# Side-chain swaps in a minibinder against a peroxiredoxin

The target is a thioredoxin-dependent peroxiredoxin, an enzyme that reduces peroxides.

Target sequence: MALPTPDSPAPDFHLQDQHGHDVTLAQFRGQHVVLYFYPKDNTPGCTQEACDFRDEHSALQAAGAVVLGVSPDDLKSHQKFATKFSLPFSLLADPEHRVCEAYGVWGEKSLYGRKFLGVTRATFLIGPGGDVVRVWPKVKVAGHVSEILQALQGGEAEAPAPKPARKSPAKKRASQE

Starting minibinder, 68 residues: GPETPEEKEARKKRMSQSFMTYMADLKEHNEELFEKYLGPEGAREMKELMKEDFMPIDDEFFRRLAAL

The predicted pose of the binder on its target:
């Protein structure tokens, strides 16, 4: 599956969080969604990433974003992980990796030539209308949450296509015509 | 009750997948810690296992992993 691109609809999903609640993308219309995919609960990189999101959670909320983490771990694993590290956001269970596949982040990985299937660490910023705003297709954990905050707060962006230059920052309170 | 042979094989496969995922994440996140975590003996063991095209995953393995 190819990665979703900016300005395209984000793939739908219907998963359960660590509390057993159903979570769909449509529930967050009107808000930005920071949807991050990570390989596995309790690994060193995934733990640091989750804790970074935890430590900046208030700032992300103030910037108008909901944080959702997705991995193939089951609901019980997510419950333990979230409790252990006091994670204040939803962890979504994708044990059949179908949502990971839909987002193009499930695939073959290699360690010392030995192949296995897994999740590429990636993050999708989804706008209030359900379209992808930005993609981090291969995340380095260090500094990642700061980059997301900058994107939400209208930090410097790449020059846009030939359409009129910068109309507004990220759309929390979109300009109306 | 006792595990069936099919259930045991499925468990071994899941545990092997989990180990590979964990170690790949550790290496990606902090290669220096990855080398320290394995140490010289761990690194040699990994090299030998990769030659055999399987990863033996058992309770002893998880105990060693958890001890870090």

On one side of the target's site, a loop carrying P39, K40 and T43 leads into a helix at P44 and G45, with R121, K140 and V141 nearby. On the other, strands present K109, S110, L111, R114, F116 and L117, with Y112 in the connecting loop. The binder meets this surface mainly through helix 1.

Each step makes several swaps in the parent sequence, the best design so far. All structures and changes in binding are computed predictions, and none has been checked by measurement.

## Step 1: E28K, L49Y, F54S

Swapping E to K at position 28, L to Y at position 49 and F to S at position 54 is predicted to be severely damaging. In the parent sequence, E28 only grazes target K138, F54 grazes target R114, and L49 has no stable partner. The variant cannot be placed reliably, so charge repulsion and lost aromatic packing are only possible explanations.

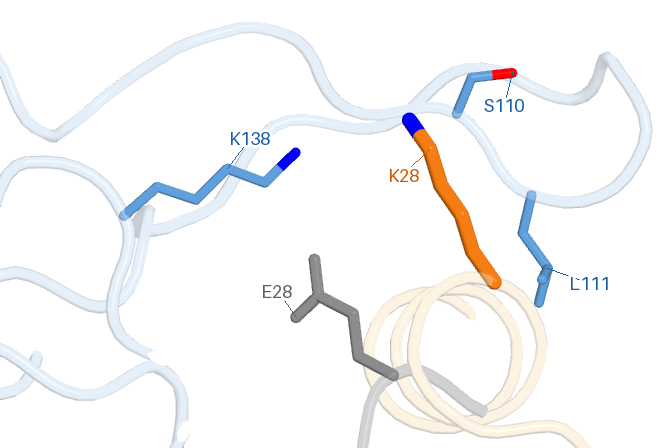
E to K at position 28, overlaid on the parent's pose near target S110, L111 and K138, with the old side chain gray, the new one orange and target residues blue. In every panel, a dashed line is a polar contact in that particular model; the text goes by what most predictions agree on, which may be fewer bonds.

## Step 2: M20Y, H29M, M50L

With M to Y at position 20, H to M at position 29 and M to L at position 50, computed binding goes down. Y20 gains a hydrogen bond to target R114 but leaves L111. M29 loses target P44, and L50 gives up methionine's packing against target Y112 and R114. The lost packing may outweigh the polar gains, which include a salt bridge from E28 to target R121.

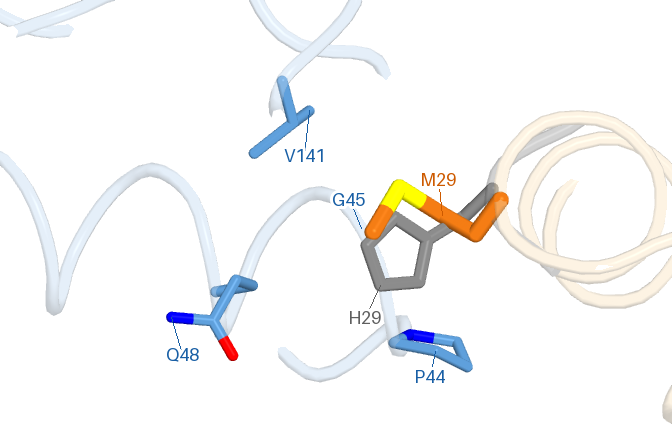
H to M at position 29, beside target P44, G45, Q48 and V141.

## Step 3: M20Y, A24F, M55I

The combination of M to Y at position 20, A to F at position 24 and M to I at position 55 is predicted to be tolerated, without a gain. Where A24 meets only target F116, the larger F24 also reaches K109 and S110. Y20 again trades target L111 for a hydrogen bond to R114, and I55 has no lasting contact. Gains and losses may cancel, and the parent sequence stays.

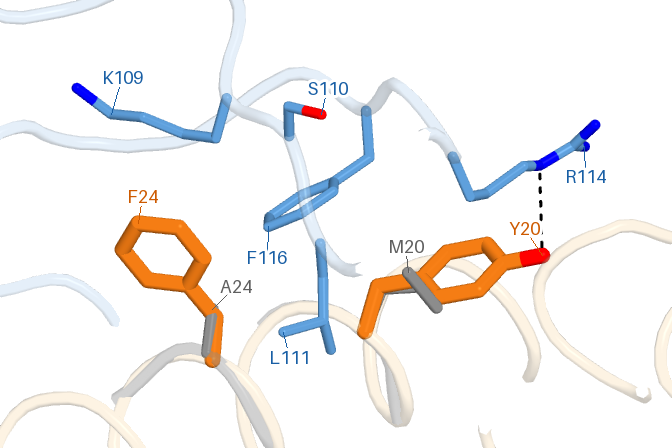
M to Y at position 20 and A to F at position 24, with target K109, S110, L111, R114 and F116.

## Step 4: A24F, H29M, D58M

After swapping A to F at position 24, H to M at position 29 and D to M at position 58, the modelled interface improves greatly. The pose shifts, and F24 lies across target K109, S110, L111 and F116. M29 keeps target P44, G45 and V141 while releasing Q48. On helix 2, M58 settles against target L111 and R114, where aspartate had no stable contact.

Larger nonpolar side chains plausibly bury more of the target's strands, although no swap can be credited alone. This variant becomes the parent sequence.

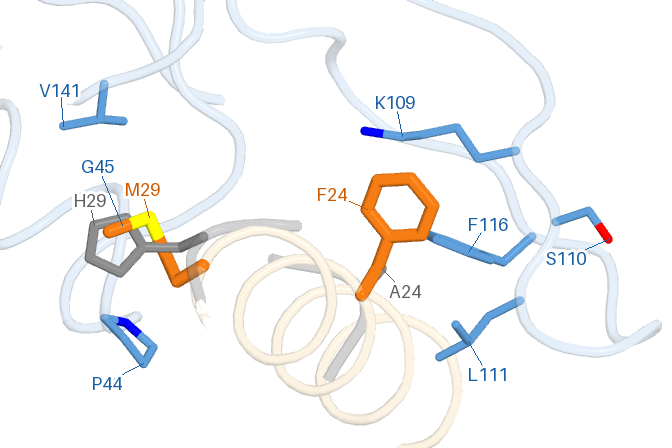
H to M at position 29 and A to F at position 24, among target P44, G45, K109, L111, F116 and V141.

## Step 5: F24A, M50Q, F62M

Changing F to A at position 24, M to Q at position 50 and F to M at position 62 is expected to reduce affinity sharply. A24 only brushes target L111 and F116, and Q50 loses a faint contact with target Y112. Binder position 62 moves from target R114 to P44 as the pose shifts. Removing both aromatic rings may loosen the hold on the strands.

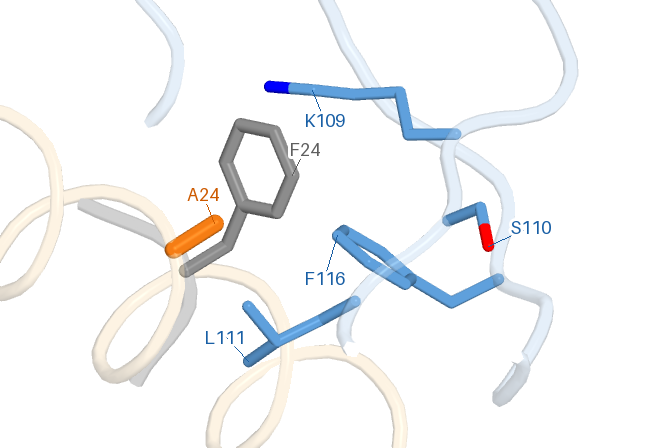
F to A at position 24, facing target K109, S110, L111 and F116.

## Step 6: Q17Y, M50I, K51I

This step swaps Q to Y at position 17, M to I at position 50 and K to I at position 51, and the modelled interface deteriorates. Q17 hydrogen-bonds to the backbone of target L117, whereas Y17 bonds to that of P39 and rests against K40 and W106. Both isoleucines touch target Y112, but binder M55 leaves it. The new contacts apparently do not repay those lost.

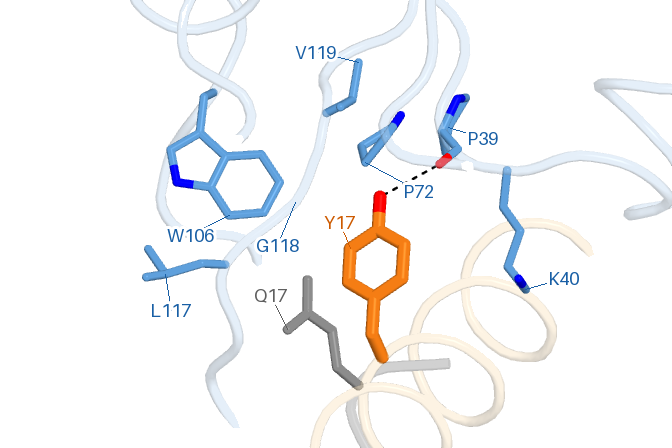
Q to Y at position 17, near target P39, K40, W106 and L117.

## Step 7: F24L, K27M, F54D

With F to L at position 24, K to M at position 27 and F to D at position 54, computed binding drops steeply. L24 keeps most of phenylalanine's partners, and M27 still meets target L111. Binder positions 54 and 55, however, both lose target Y112, and Q17 loses its backbone bond. A short, charged aspartate is probably a poor substitute for a ring lying against tyrosine.

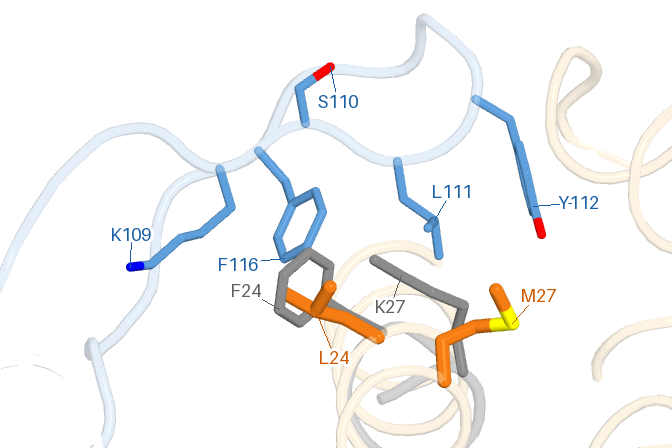
F to L at position 24 and K to M at position 27, with target K109, L111, Y112 and F116.

## Step 8: M20F, K47V, K51A

Together, M to F at position 20, K to V at position 47 and K to A at position 51 are predicted to be highly damaging. F20 retains target L111, R114 and F116, but binder M58 moves off L111 and R114 onto Y112. A51 scarcely reaches target Y112, and V47 loses its marginal contact there. The rigid ring may crowd M58, while alanine lacks lysine's long packing surface.

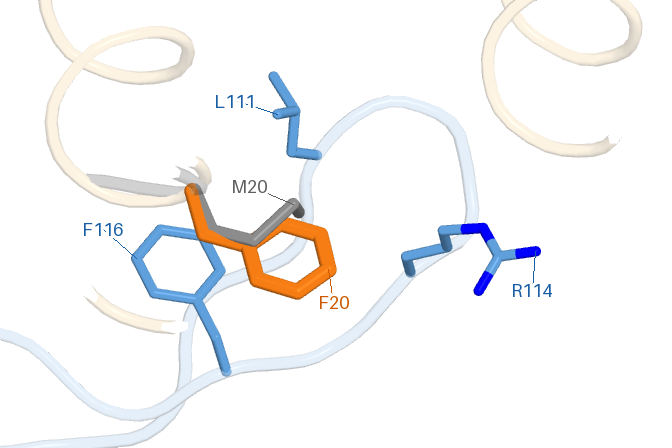
M to F at position 20, against target L111, R114 and F116.

## Step 9: F24A, M29Q, E52R

Swapping F to A at position 24, M to Q at position 29 and E to R at position 52 leaves computed binding about level. A24 keeps only target F116, Q29 loses target V141, and position 52 stays out of contact. Binder K27 gains target Y112, but the contacts do not readily explain the tolerance. F24 thus appears dispensable in some combinations, though it remains in the parent sequence.

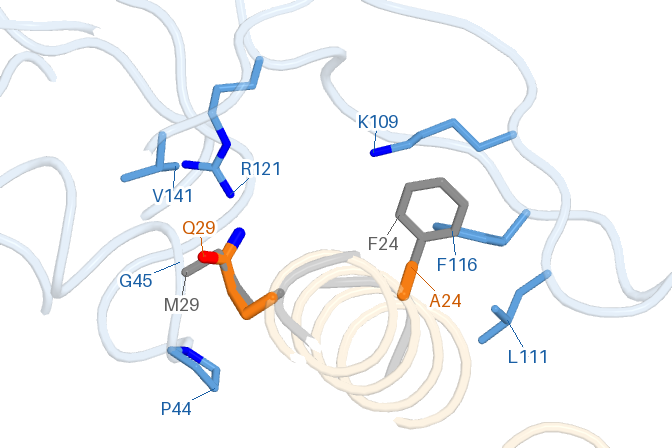
M to Q at position 29 and F to A at position 24, with target P44, G45, L111, F116 and V141.

## Step 10: M20Y, E32M, K36R

The swaps M to Y at position 20, E to M at position 32 and K to R at position 36 are expected to reduce affinity. Y20 keeps methionine's partners, though M58 loses target R114. E32 lies against target K140 and hydrogen-bonds to the V141 backbone, whereas M32 and R36 merely skim target A142. Losing the carboxylate may loosen this end of helix 1.

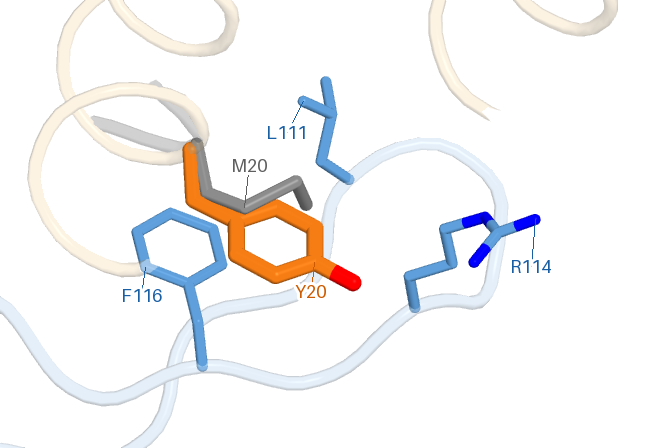
M to Y at position 20, beside target L111, R114 and F116.

## Step 11: D25Y, K27I, M50I

On changing D to Y at position 25, K to I at position 27 and M to I at position 50, computed binding falls a long way. In the parent sequence, D25 hydrogen-bonds to target T43 and the G45 backbone and forms a salt bridge with R121. K27 meets target L111, and M50 grazes target Y112. Bulky, neutral tyrosine probably cannot replace aspartate's network, but no dependable pose emerges to show this.

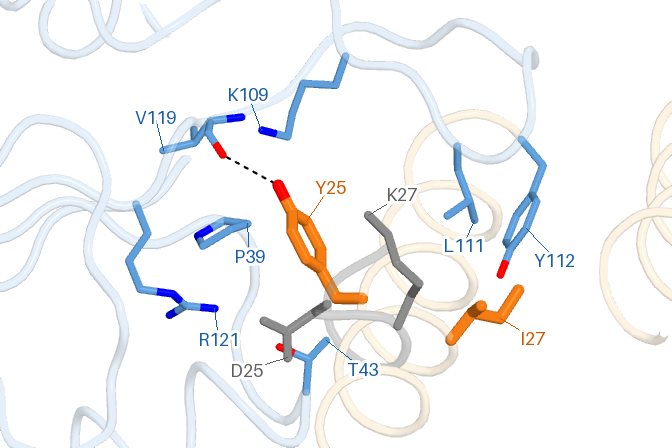
D to Y at position 25 and K to I at position 27, with target T43, L111, Y112 and R121.

## Step 12: Q17N, E48R, P56A

Changing Q to N at position 17, E to R at position 48 and P to A at position 56 is expected to enhance affinity. N17 preserves the bond to the target's L117 backbone with a shorter amide, and M58 adds target Y112. Binder positions 48 and 56 have no stable target contact before or after. A less flexible side chain at 17 may help, as may removing a proline from helix 2. All three swaps enter the parent sequence.

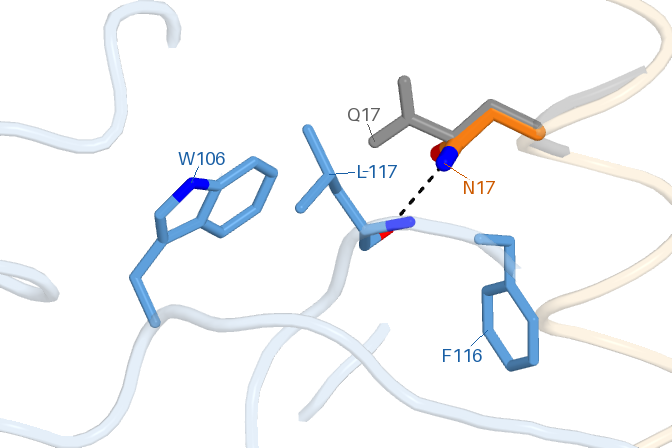
Q to N at position 17, near target W106, F116 and L117.

## Step 13: M20Y, M55I, F62D

With M to Y at position 20, M to I at position 55 and F to D at position 62, computed binding is essentially unchanged. Y20 keeps target L111, R114 and F116, and I55 keeps target Y112. D62 replaces packing against target R114 with a salt bridge, suggesting that this arginine accepts either a ring or an opposite charge. The swaps are not carried forward.

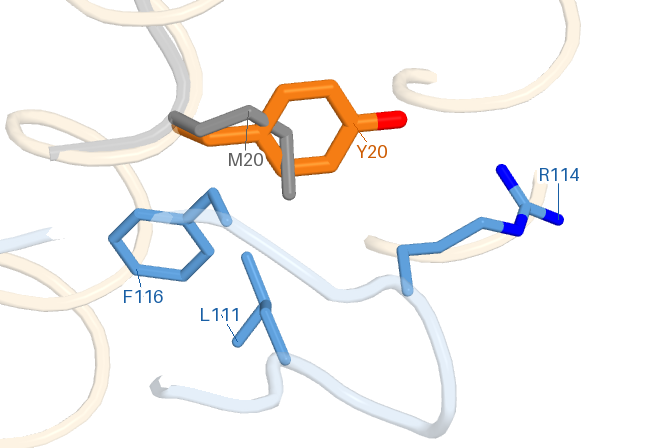
M to Y at position 20, with target L111, R114 and F116.

## Step 14: Y22P, L26K, E31Y

Swapping Y to P at position 22, L to K at position 26 and E to Y at position 31 is predicted to be very damaging. In the parent sequence, Y22 covers target T43 and P44, L26 also meets P44, and E31 hardly reaches target Y112. The variant has no trustworthy pose. Proline may distort helix 1, and lysine would bring charge to a nonpolar contact.

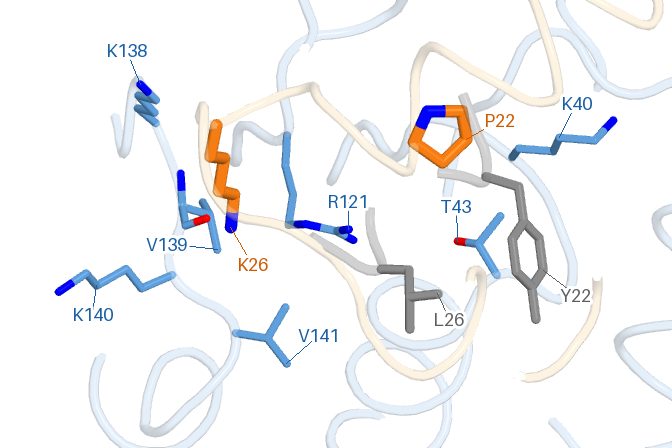
Y to P at position 22 and L to K at position 26, overlaid on the parent's pose with target K40, T43, R121 and V141.

## Step 15: T21Y, F54W, D59Q

After T to Y at position 21, F to W at position 54 and D to Q at position 59, the modelled interface deteriorates markedly. T21 fits against target P39 and K40. The larger Y21 leaves P39 and bonds to the target's L117 backbone, which binder N17 loses. W54 still meets target Y112, but Q59 forfeits a salt bridge to target R114. Crowding and lost charge pairing may both contribute.

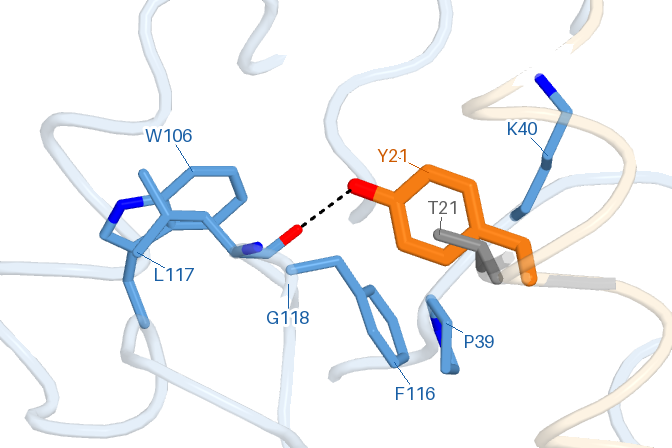
T to Y at position 21, among target P39, K40, F116, L117 and G118.

## Step 16: N17L, M50R, F54H

The swaps N to L at position 17, M to R at position 50 and F to H at position 54 are expected to reduce affinity greatly. L17 touches target F116, but its side chain cannot hydrogen-bond to the target backbone. Neither R50 nor H54 holds a contact, and binder K51 and M55 also leave target Y112. Both helices seem to lose part of their grip.

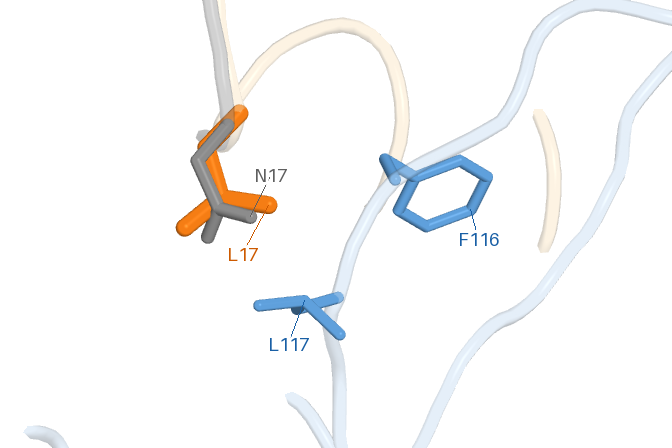
N to L at binder position 17, beside target F116 and L117.

## The resulting design

The best design is the parent sequence from step 12, which carries N17, F24, M29, R48, A56 and M58. Its interface is modelled with confidence, and its computed binding is far above that of the start.

Final sequence: GPETPEEKEARKKRMSNSFMTYMFDLKEMNEELFEKYLGPEGAREMKRLMKEDFMAIMDEFFRRLAAL

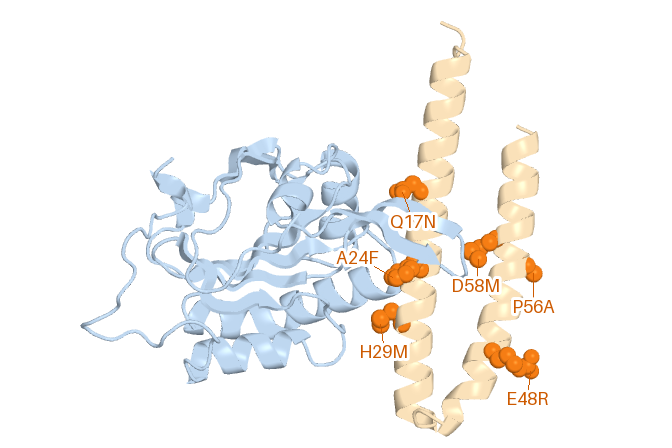
The whole final complex, with the target pale blue, the binder pale orange and side chains that differ from the start as orange spheres.

## What this target wants from a binder

Because the swaps come in groups, preferences at single positions are inferences. On helix 1, the predictions favor compact polar residues: an amide at 17 for the target's L117 backbone, threonine at 21 for P39 and K40, and aspartate at 25 for T43, G45 and R121. Around them they favor nonpolar packing, with M20 and F24 on the target's strands and Y22, L26 and M29 around target P44. Positions 20, 24 and 29 accept alternatives in some combinations.

On helix 2, the predictions favor enclosing target L111, Y112 and R114 with the long or aromatic side chains of K51, F54, M55 and M58. Target R114 also pairs with an acid at binder position 59 and a ring or acid at 62.

They disfavor designs with bulky rings at 17, 21 or 25, proline within helix 1, or reduced packing around target Y112. Every variant that replaces binder M50 or F54 also has lower computed binding, so the predictions favor keeping both.